Q: The target is a bacterial hemerythrin-like domain-containing protein, and the binder is a nanobody.

Target: MAFIDWTDSLSVGINLIDEQHKKLVGLVNSLYDAMKVGKGNDVLGKILEELIEYTKYHFSTEEELMKKHLYPKFLDHKKEHDALTKAAVDLAKQHKEGAMLLSMKVNTFLKDWLTNHIMGTDKKYSPFFIEKGLK

Starting nanobody: QVQLVESGGGLVQAGGSLRLSCAASGFTISKAILYWYRQAPGKEREWVAAIYRYESGPRYADSVKGRFTISRDNAKNTVYLQMNSLKPEDTAVYYCNVLDVAGRGDFYDYWGQGTQVTVSA

Structure prediction before any mutation:
């Protein structure tokens, strides 16, 4: 049983984006599993760096699609992307500096951070992109 | 099975240069963040450099910024560490490292055996 189970409720109806969302879910699950089996802070920090790097890549992919198709709410969506990225980068910085230990509260934060963005904000672009012919 | 094999270490005078190589097999290096670490005698292993896959440029420990350059050659499945302006305090065993995160909740932390770098005064 994974920390976050992928269900169709997380789908935005676009294959490329759903696959990237599945990768993000997998990275959060990897962090959870590593903490659960007691891996050291170095391993946890590396998983967090993988999550942050893929998050930036994923957000860039969405933003390029929004610009290409002239999505009306692009600027609002990008503001959320920038805030989510800053939160994750700040978390990784605090961990690297020893100011914070990764914990189950951090896992819950990352789960909510990811799933709320997908369900709340990413789903808003689904009808628009599907109308443009994206599958 | 994944293997990482470091090479290119040796004895060099202060101010000199070395290029370390890490050849990977059983793993495609373009799919992960690649790291160099080092461990000096009597000290804990410390991070030296990272090279990322996507938008981020390489990162370096403060002690090596401006002197070391990490790079990769995806065709040769090899990561490099160019070390210039070497100092005696750079003397250490250098390790190549990759964390392979499969994206389904699995991860594997792979390390090479290390290559010795000795910088004489």
């Amino acid at each position: 049983m994974a920390f976050i189970d992928w269900t169709d409720s997380l789908s935005v109806g676009i294959n490329l984006i759903d696959e990237q969302h599945k990768k993000l879910v997998g990275l959060v699950n990897s962090l959870y599993d590593a903490m659960k089996v007691g891996k050291g802070n170095d391993v946890l920090g590396k998983i967090l760096e993988e999550l942050i790097e893929y998050t930036k890549y994923h957000f860039s992919t969405e933003e390029e699609l929004m610009k290409k198709h002239l999505y009306p709410k692009f600027l609002d969506h990008k503001k959320e992307h920038d805030a989510l990225t800053k939160a994750a980068v700040d978390l990784a910085k605090q961990h690297k500096e020893g100011a914070m230990l990764l914990s189950m509260k951090v896992n819950t934060f990352l789960k909510d951070w990811l799933t709320n963005h997908i369900m709340g904000t990413d789903k808003k672009y689904s009808p628009f992109f599907i109308e443009k012919g994206l599958k | 099975q994944v293997q990482l094999v470091e090479s290119g270490g040796g004895l060099v005078q202060a101010g000199g240069s070395l290029r370390l190589s890490c050849a990977a097999s059983g793993f495609t290096i373009s799919k992960a963040i690649l790291y160099w670490y080092r461990q000096a005698p009597g000290k804990e292993r410390e991070w030296v450099a990272a090279i990322y896959r996507y938008e981020s440029g390489p990162r370096y420990a403060d002690s090596v910024k401006g002197r070391f350059t990490i790079s990769r050659d995806n065709a040769k499945n090899t990561v490099y560490l160019q070390m210039n302006s070497l100092k005696p305090e750079d003397t250490a065993v250098y390790y190549c490292n990759v964390l392979d995160v499969a994206g389904r909740g699995d991860f594997y932390d792979y390390w090479g055996q290390g290559t010795q770098v000795t910088v004489s005064a």

How does the starting design sit?

A: The structures and binding outcomes here are predictions, with no measurements behind them. Residues are numbered sequentially along each chain, not by an antibody scheme.

The nanobody lies across a mostly helical surface. Its Ile33 in CDR1 and Tyr52, Arg53 and Arg59 in CDR2 meet an acidic patch of target Glu49, Glu50 and Glu53. Its Tyr35, Asn97, Leu99 and Asp109 gather around target Lys46, while its Phe107 in CDR3 rests against target Ala34, Lys39, Val43 and Ile47. This is the first parent sequence, and only an improvement replaces a parent.

Q: What do I33L, Y54F, S56G and G57H do?

A: Together they are predicted to improve binding, and they enter the parent sequence. The pose shifts: binder Phe54 lies against target Lys23, Leu27 and Tyr54, whereas the tyrosine met target Glu53, Tyr54 and Tyr57. Binder Leu33 contacts target Lys46 and Glu50. Phenylalanine may suit the greasier surroundings, but no single mutation can take the credit.

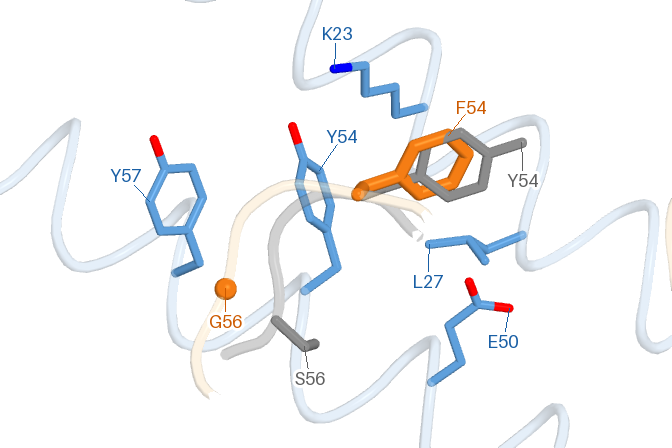
Y54F and S56G near target Lys23, Leu27 and Tyr54, with the old binder laid onto the new pose, old side chains gray, new ones orange and target residues blue. These views use one predicted model apiece and draw its polar contacts as dashes; the discussion ignores those that don't recur across predictions.

Q: What about L33Y, Y52R and R59N?

A: This step is predicted to impair binding severely. In the parent, all three positions touch the target's acidic patch, with binder Arg59 forming salt bridges. No reliable pose emerges, so an arginine at 52 apparently cannot make up for what is removed.

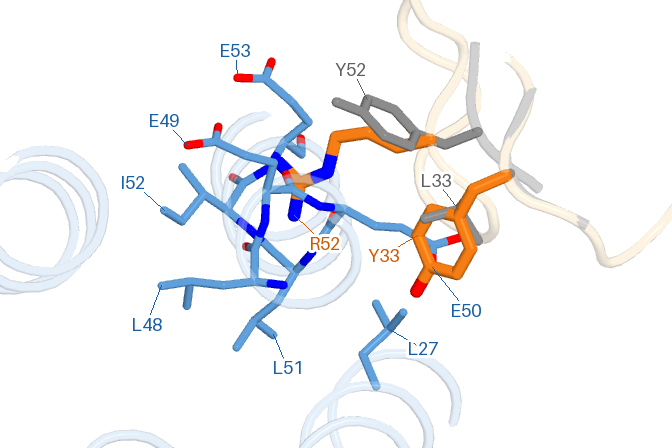
L33Y and Y52R laid onto the parent's pose, near target Glu49, Glu50 and Glu53.

Q: And L33V, G56V and N97A?

A: They are predicted to diminish binding greatly, leaving the placement uncertain. Alanine cannot keep binder Asn97's hydrogen bond to target Lys46, and valine reaches less far than Leu33. Either loss could matter, as could giving up the flexible glycine.

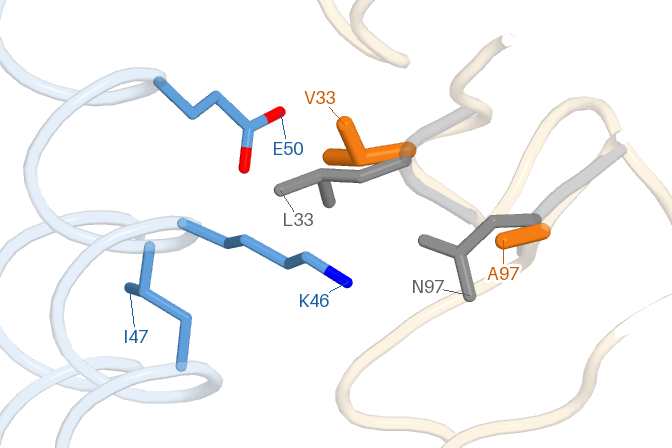
L33V and N97A laid onto the parent's pose, near target Lys46, Ile47 and Glu50.

Q: How does K31N fare?

A: It is predicted to boost binding and is carried forward. Neither residue at this CDR1 position touches the target steadily. Binder Glu55 gains packing and a hydrogen bond with target Tyr54, so the benefit may be indirect.

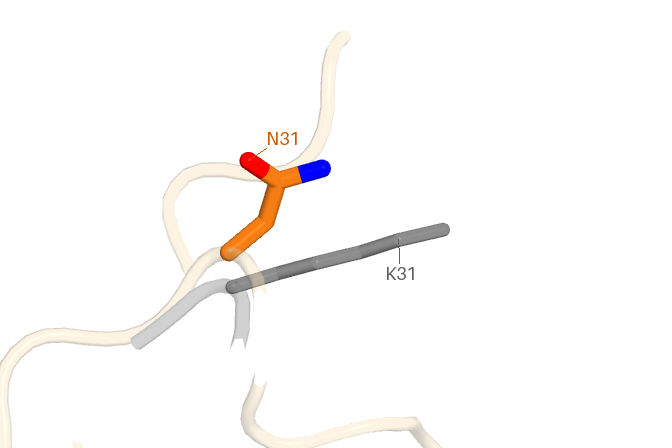
K31N, with no target residue close enough to draw.

Q: What follows from L33I, Y52V, F54H and G105A?

A: The set is predicted to impair binding sharply, and no dependable pose results. Valine removes binder Tyr52's ring from target Glu50 and Glu53, while histidine is more polar than the phenylalanine beside target Leu27. Both are plausible causes.

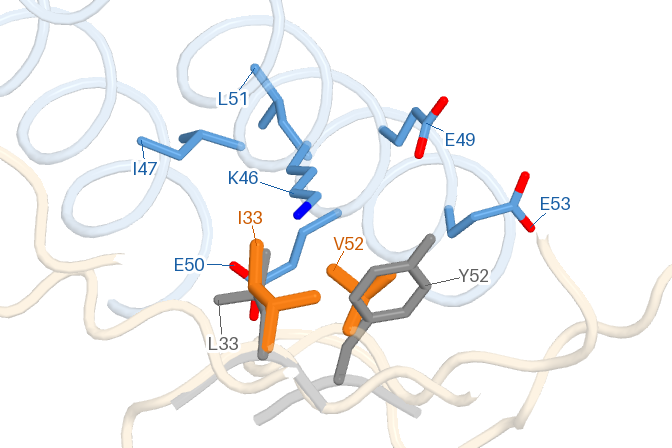
L33I and Y52V laid onto the parent's pose, near target Lys46, Glu50 and Glu53.

Q: What about Y35V, Y52L, G105F and D106M?

A: These are predicted to diminish binding. Binder Val35 loses the tyrosine's contact with target Lys46, Met106 loses a backbone hydrogen bond to target Lys39, and Glu55 no longer pairs with target Lys23. Binder Leu52 still meets the acidic patch and Phe105 settles against target Asp33 and Val37, evidently without compensating.

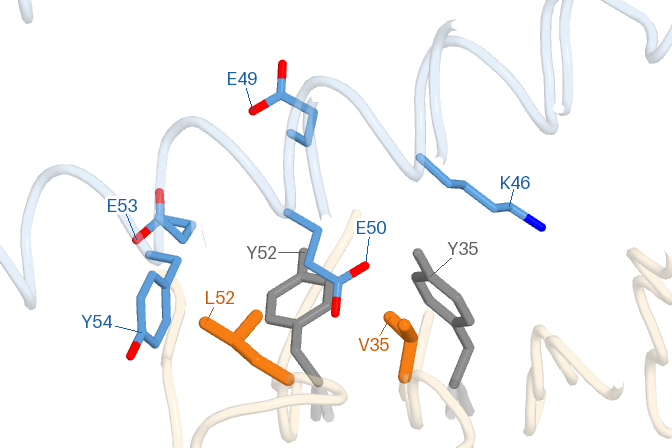
Y52L and Y35V near target Lys46, Glu50 and Glu53.

Q: And L33I, F54D and E55A?

A: This combination is predicted to impair binding heavily. Its pose is unresolved, but a charge replaces binder Phe54 beside target Leu27, and alanine cannot reproduce Glu55's salt bridge to target Lys23. That probably undermines this end of the interface.

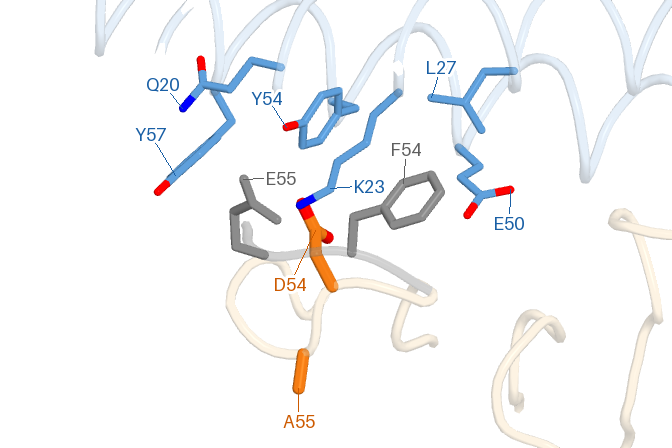
F54D and E55A laid onto the parent's pose, near target Lys23, Leu27 and Tyr54.

Q: What happens with R59H, D106E and D109I?

A: They are predicted to diminish binding steeply, with no trustworthy placement. In the parent, binder Arg59 pairs with target Glu49, and binder Asp109 with target Lys46. Losing those complementary charges is a likely explanation.

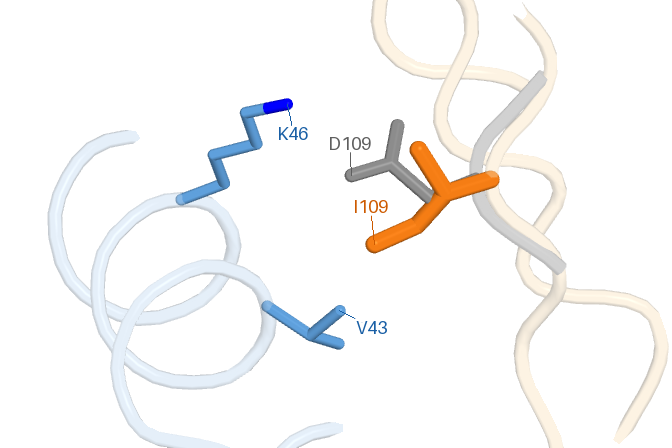
D109I laid onto the parent's pose, near target Val43 and Lys46.

Q: How do A32S, D100E and D106S fare?

A: They are predicted to improve binding and join the parent sequence. None of the new residues contacts the target steadily, and position 106 gives up its backbone hydrogen bond to target Lys39. Elsewhere, binder Arg53 gains a hydrogen bond to target Ser30, Arg104 bonds to target Met1's backbone, and Glu55 leans against target Lys23. The loops may settle differently.

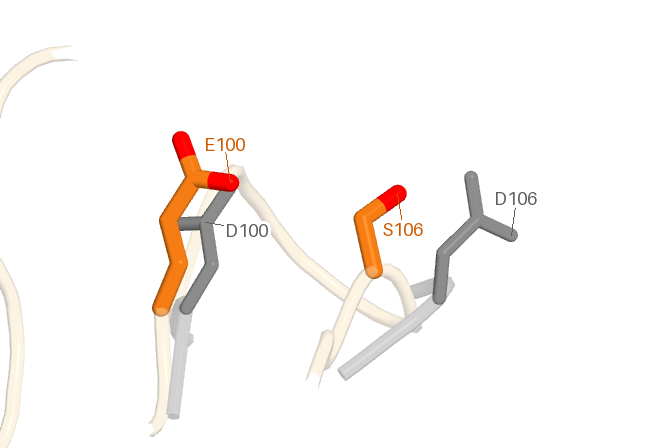
D106S and D100E, with no target residue close enough to draw.

Q: What about Y52N, F54S, R59P and G105S?

A: This step is predicted to impair binding drastically. No clear pose remains, plausibly because CDR2 loses both aromatic rings along with Arg59's salt bridges to target Glu49 and Glu53. Proline could also strain the backbone.

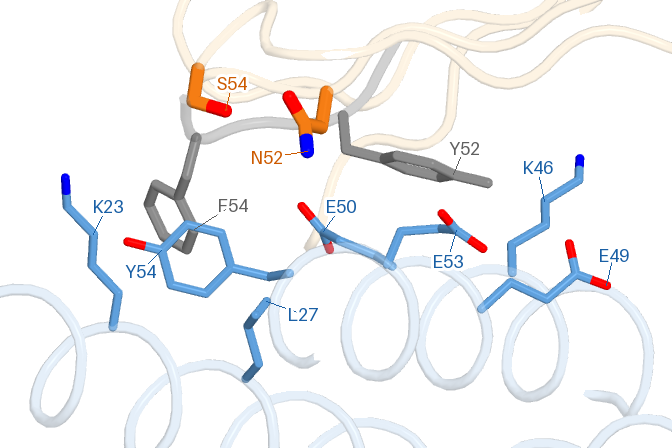
Y52N and F54S laid onto the parent's pose, near target Leu27, Glu50 and Glu53.

Q: And F54D, E100I and G105D?

A: These are predicted to diminish binding greatly, and the placement is uncertain. Aspartate seems a poor substitute for binder Phe54 against target Leu27 and Tyr54, while binder Asp105 might repel target Asp33. The effects cannot be separated.

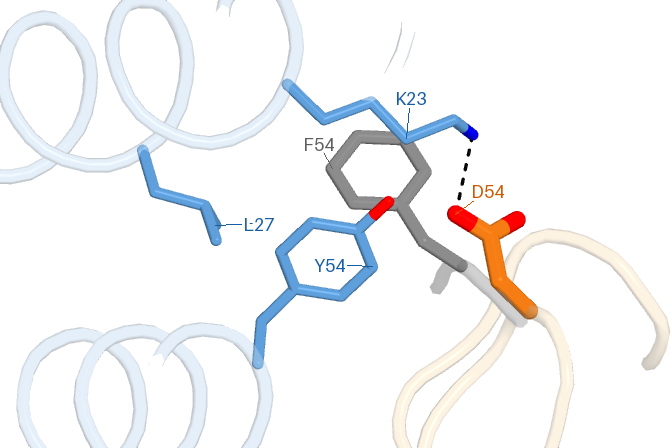
F54D near target Lys23, Leu27 and Tyr54.

Q: What does Y52L do alone?

A: It is predicted to impair binding severely. Leucine touches target Glu50 and Glu53 just as tyrosine does, so local contacts do not explain the drop. Binder Glu55 loses its salt bridge to target Lys23 and Arg53 its bond to target Ser30, suggesting that the tyrosine helps position CDR2.

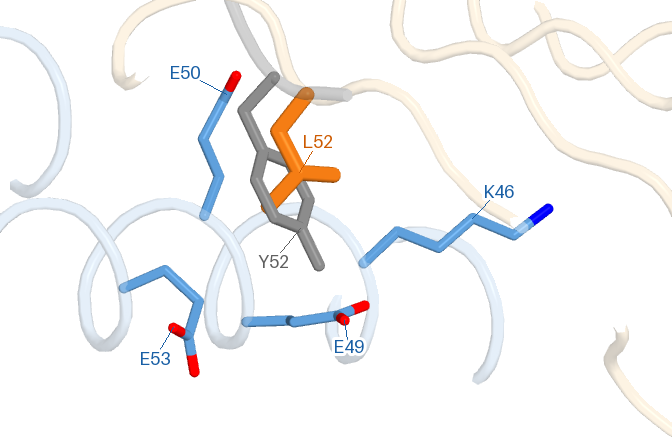
Y52L near target Glu49, Glu50 and Glu53.

Q: What comes of L33R, F54Y and E55M?

A: Together they are predicted to diminish binding sharply, without a reliable pose. Binder Arg33 would bring bulk and positive charge beside target Lys46, and methionine cannot form Glu55's salt bridge to target Lys23. The restored tyrosine's share is unclear.

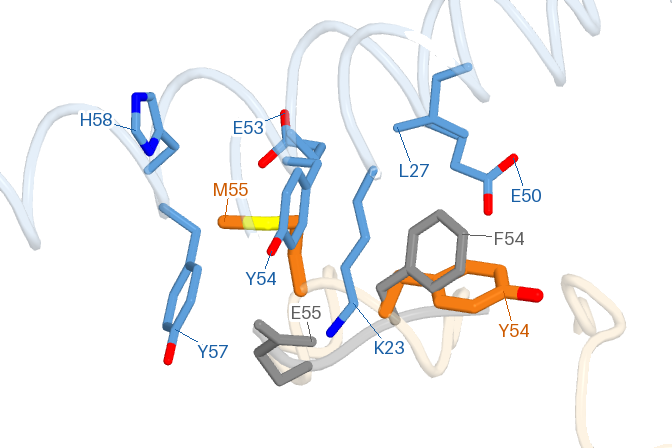
E55M and F54Y laid onto the parent's pose, near target Lys23, Tyr54 and Tyr57.

Q: And Y52I?

A: This mutation alone is predicted to impair binding greatly, leaving no settled pose. Like leucine, isoleucine is hydrophobic but lacks the flat ring and hydroxyl, which may be what fits over target Glu50 and Glu53.

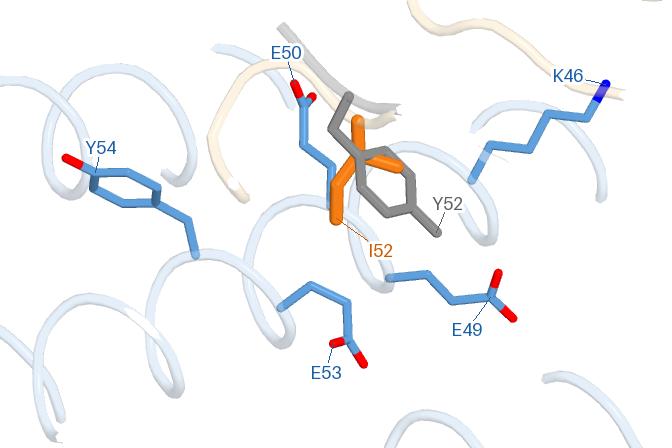
Y52I laid onto the parent's pose, near target Glu49, Glu50 and Glu53.

Q: How about Y35Q, E55D and N97D?

A: They are predicted to diminish binding. Binder Asp97 turns a hydrogen bond with target Lys46 into a salt bridge, but Gln35 only grazes that lysine. The shorter binder Asp55 loses target Lys23, and these losses may outweigh the gain.

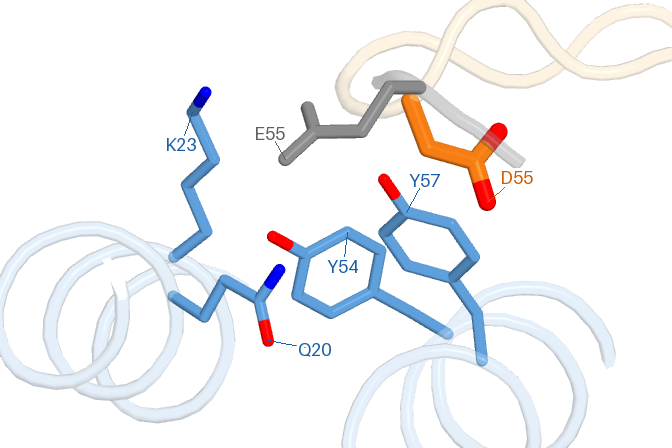
E55D near target Lys23, Tyr54 and Tyr57.

Q: What does E55Y do?

A: It is predicted to impair binding heavily. The new ring keeps contact with target Tyr54 and Tyr57, but the packing and salt bridge with target Lys23 disappear. Glutamate's charge thus appears to supply something that bulk cannot.

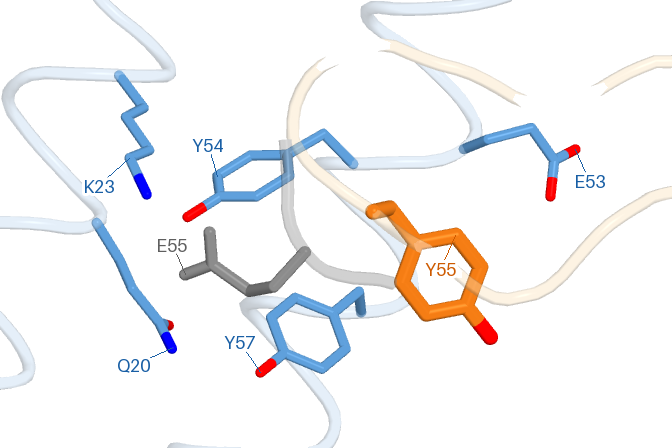
E55Y near target Lys23, Tyr54 and Tyr57.

Q: And F107Y?

A: That mutation is predicted to diminish binding. Binder Tyr107 gains a hydrogen bond to target Ser30, but binder Arg53 loses its own to that serine, and the ring no longer rests on target Asp33. The hydroxyl may merely displace an existing partner while disturbing the fit.

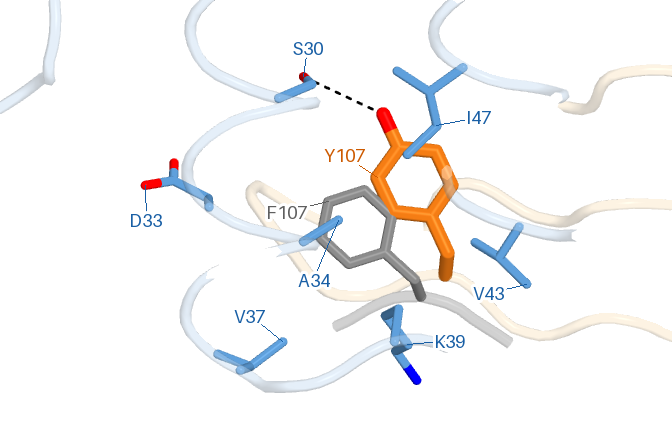
F107Y near target Ser30, Ala34, Val43 and Ile47.

Q: Which design comes out best overall?

A: The one carrying K31N, A32S, I33L, Y54F, S56G, G57H, D100E and D106S. This set is predicted to improve binding greatly over the start, with a confidently modelled interface.

Final nanobody: QVQLVESGGGLVQAGGSLRLSCAASGFTISNSLLYWYRQAPGKEREWVAAIYRFEGHPRYADSVKGRFTISRDNAKNTVYLQMNSLKPEDTAVYYCNVLEVAGRGSFYDYWGQGTQVTVSA

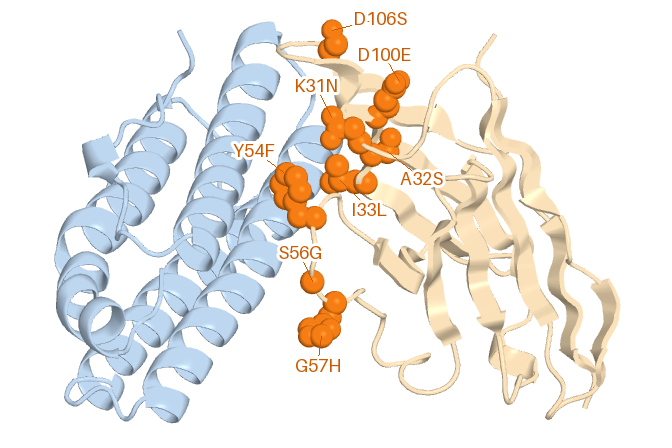
The whole final complex, with the target pale blue, the binder pale orange and side chains that differ from the start as orange spheres.

Q: What does this target want from a binder?

A: The predictions favor a CDR2 that combines rings with matched charges. Single mutations support binder Tyr52 over target Glu50 and Glu53, binder Glu55 reaching target Lys23, and, in CDR3, Phe107 without a hydroxyl near target Ala34 and Ile47.

Combined steps suggest, less firmly, keeping binder Phe54 against target Leu27, Arg59 at the acidic patch, and binder Leu33, Tyr35, Asn97 and Asp109 to offer target Lys46 packing, a hydrogen bond and an opposite charge. The predictions disfavor aliphatic residues at binder position 52, small polar or acidic ones at 54, and removing the salt bridges at 55, 59 or 109. Loop positions without steady target contact, such as 31, are worth varying.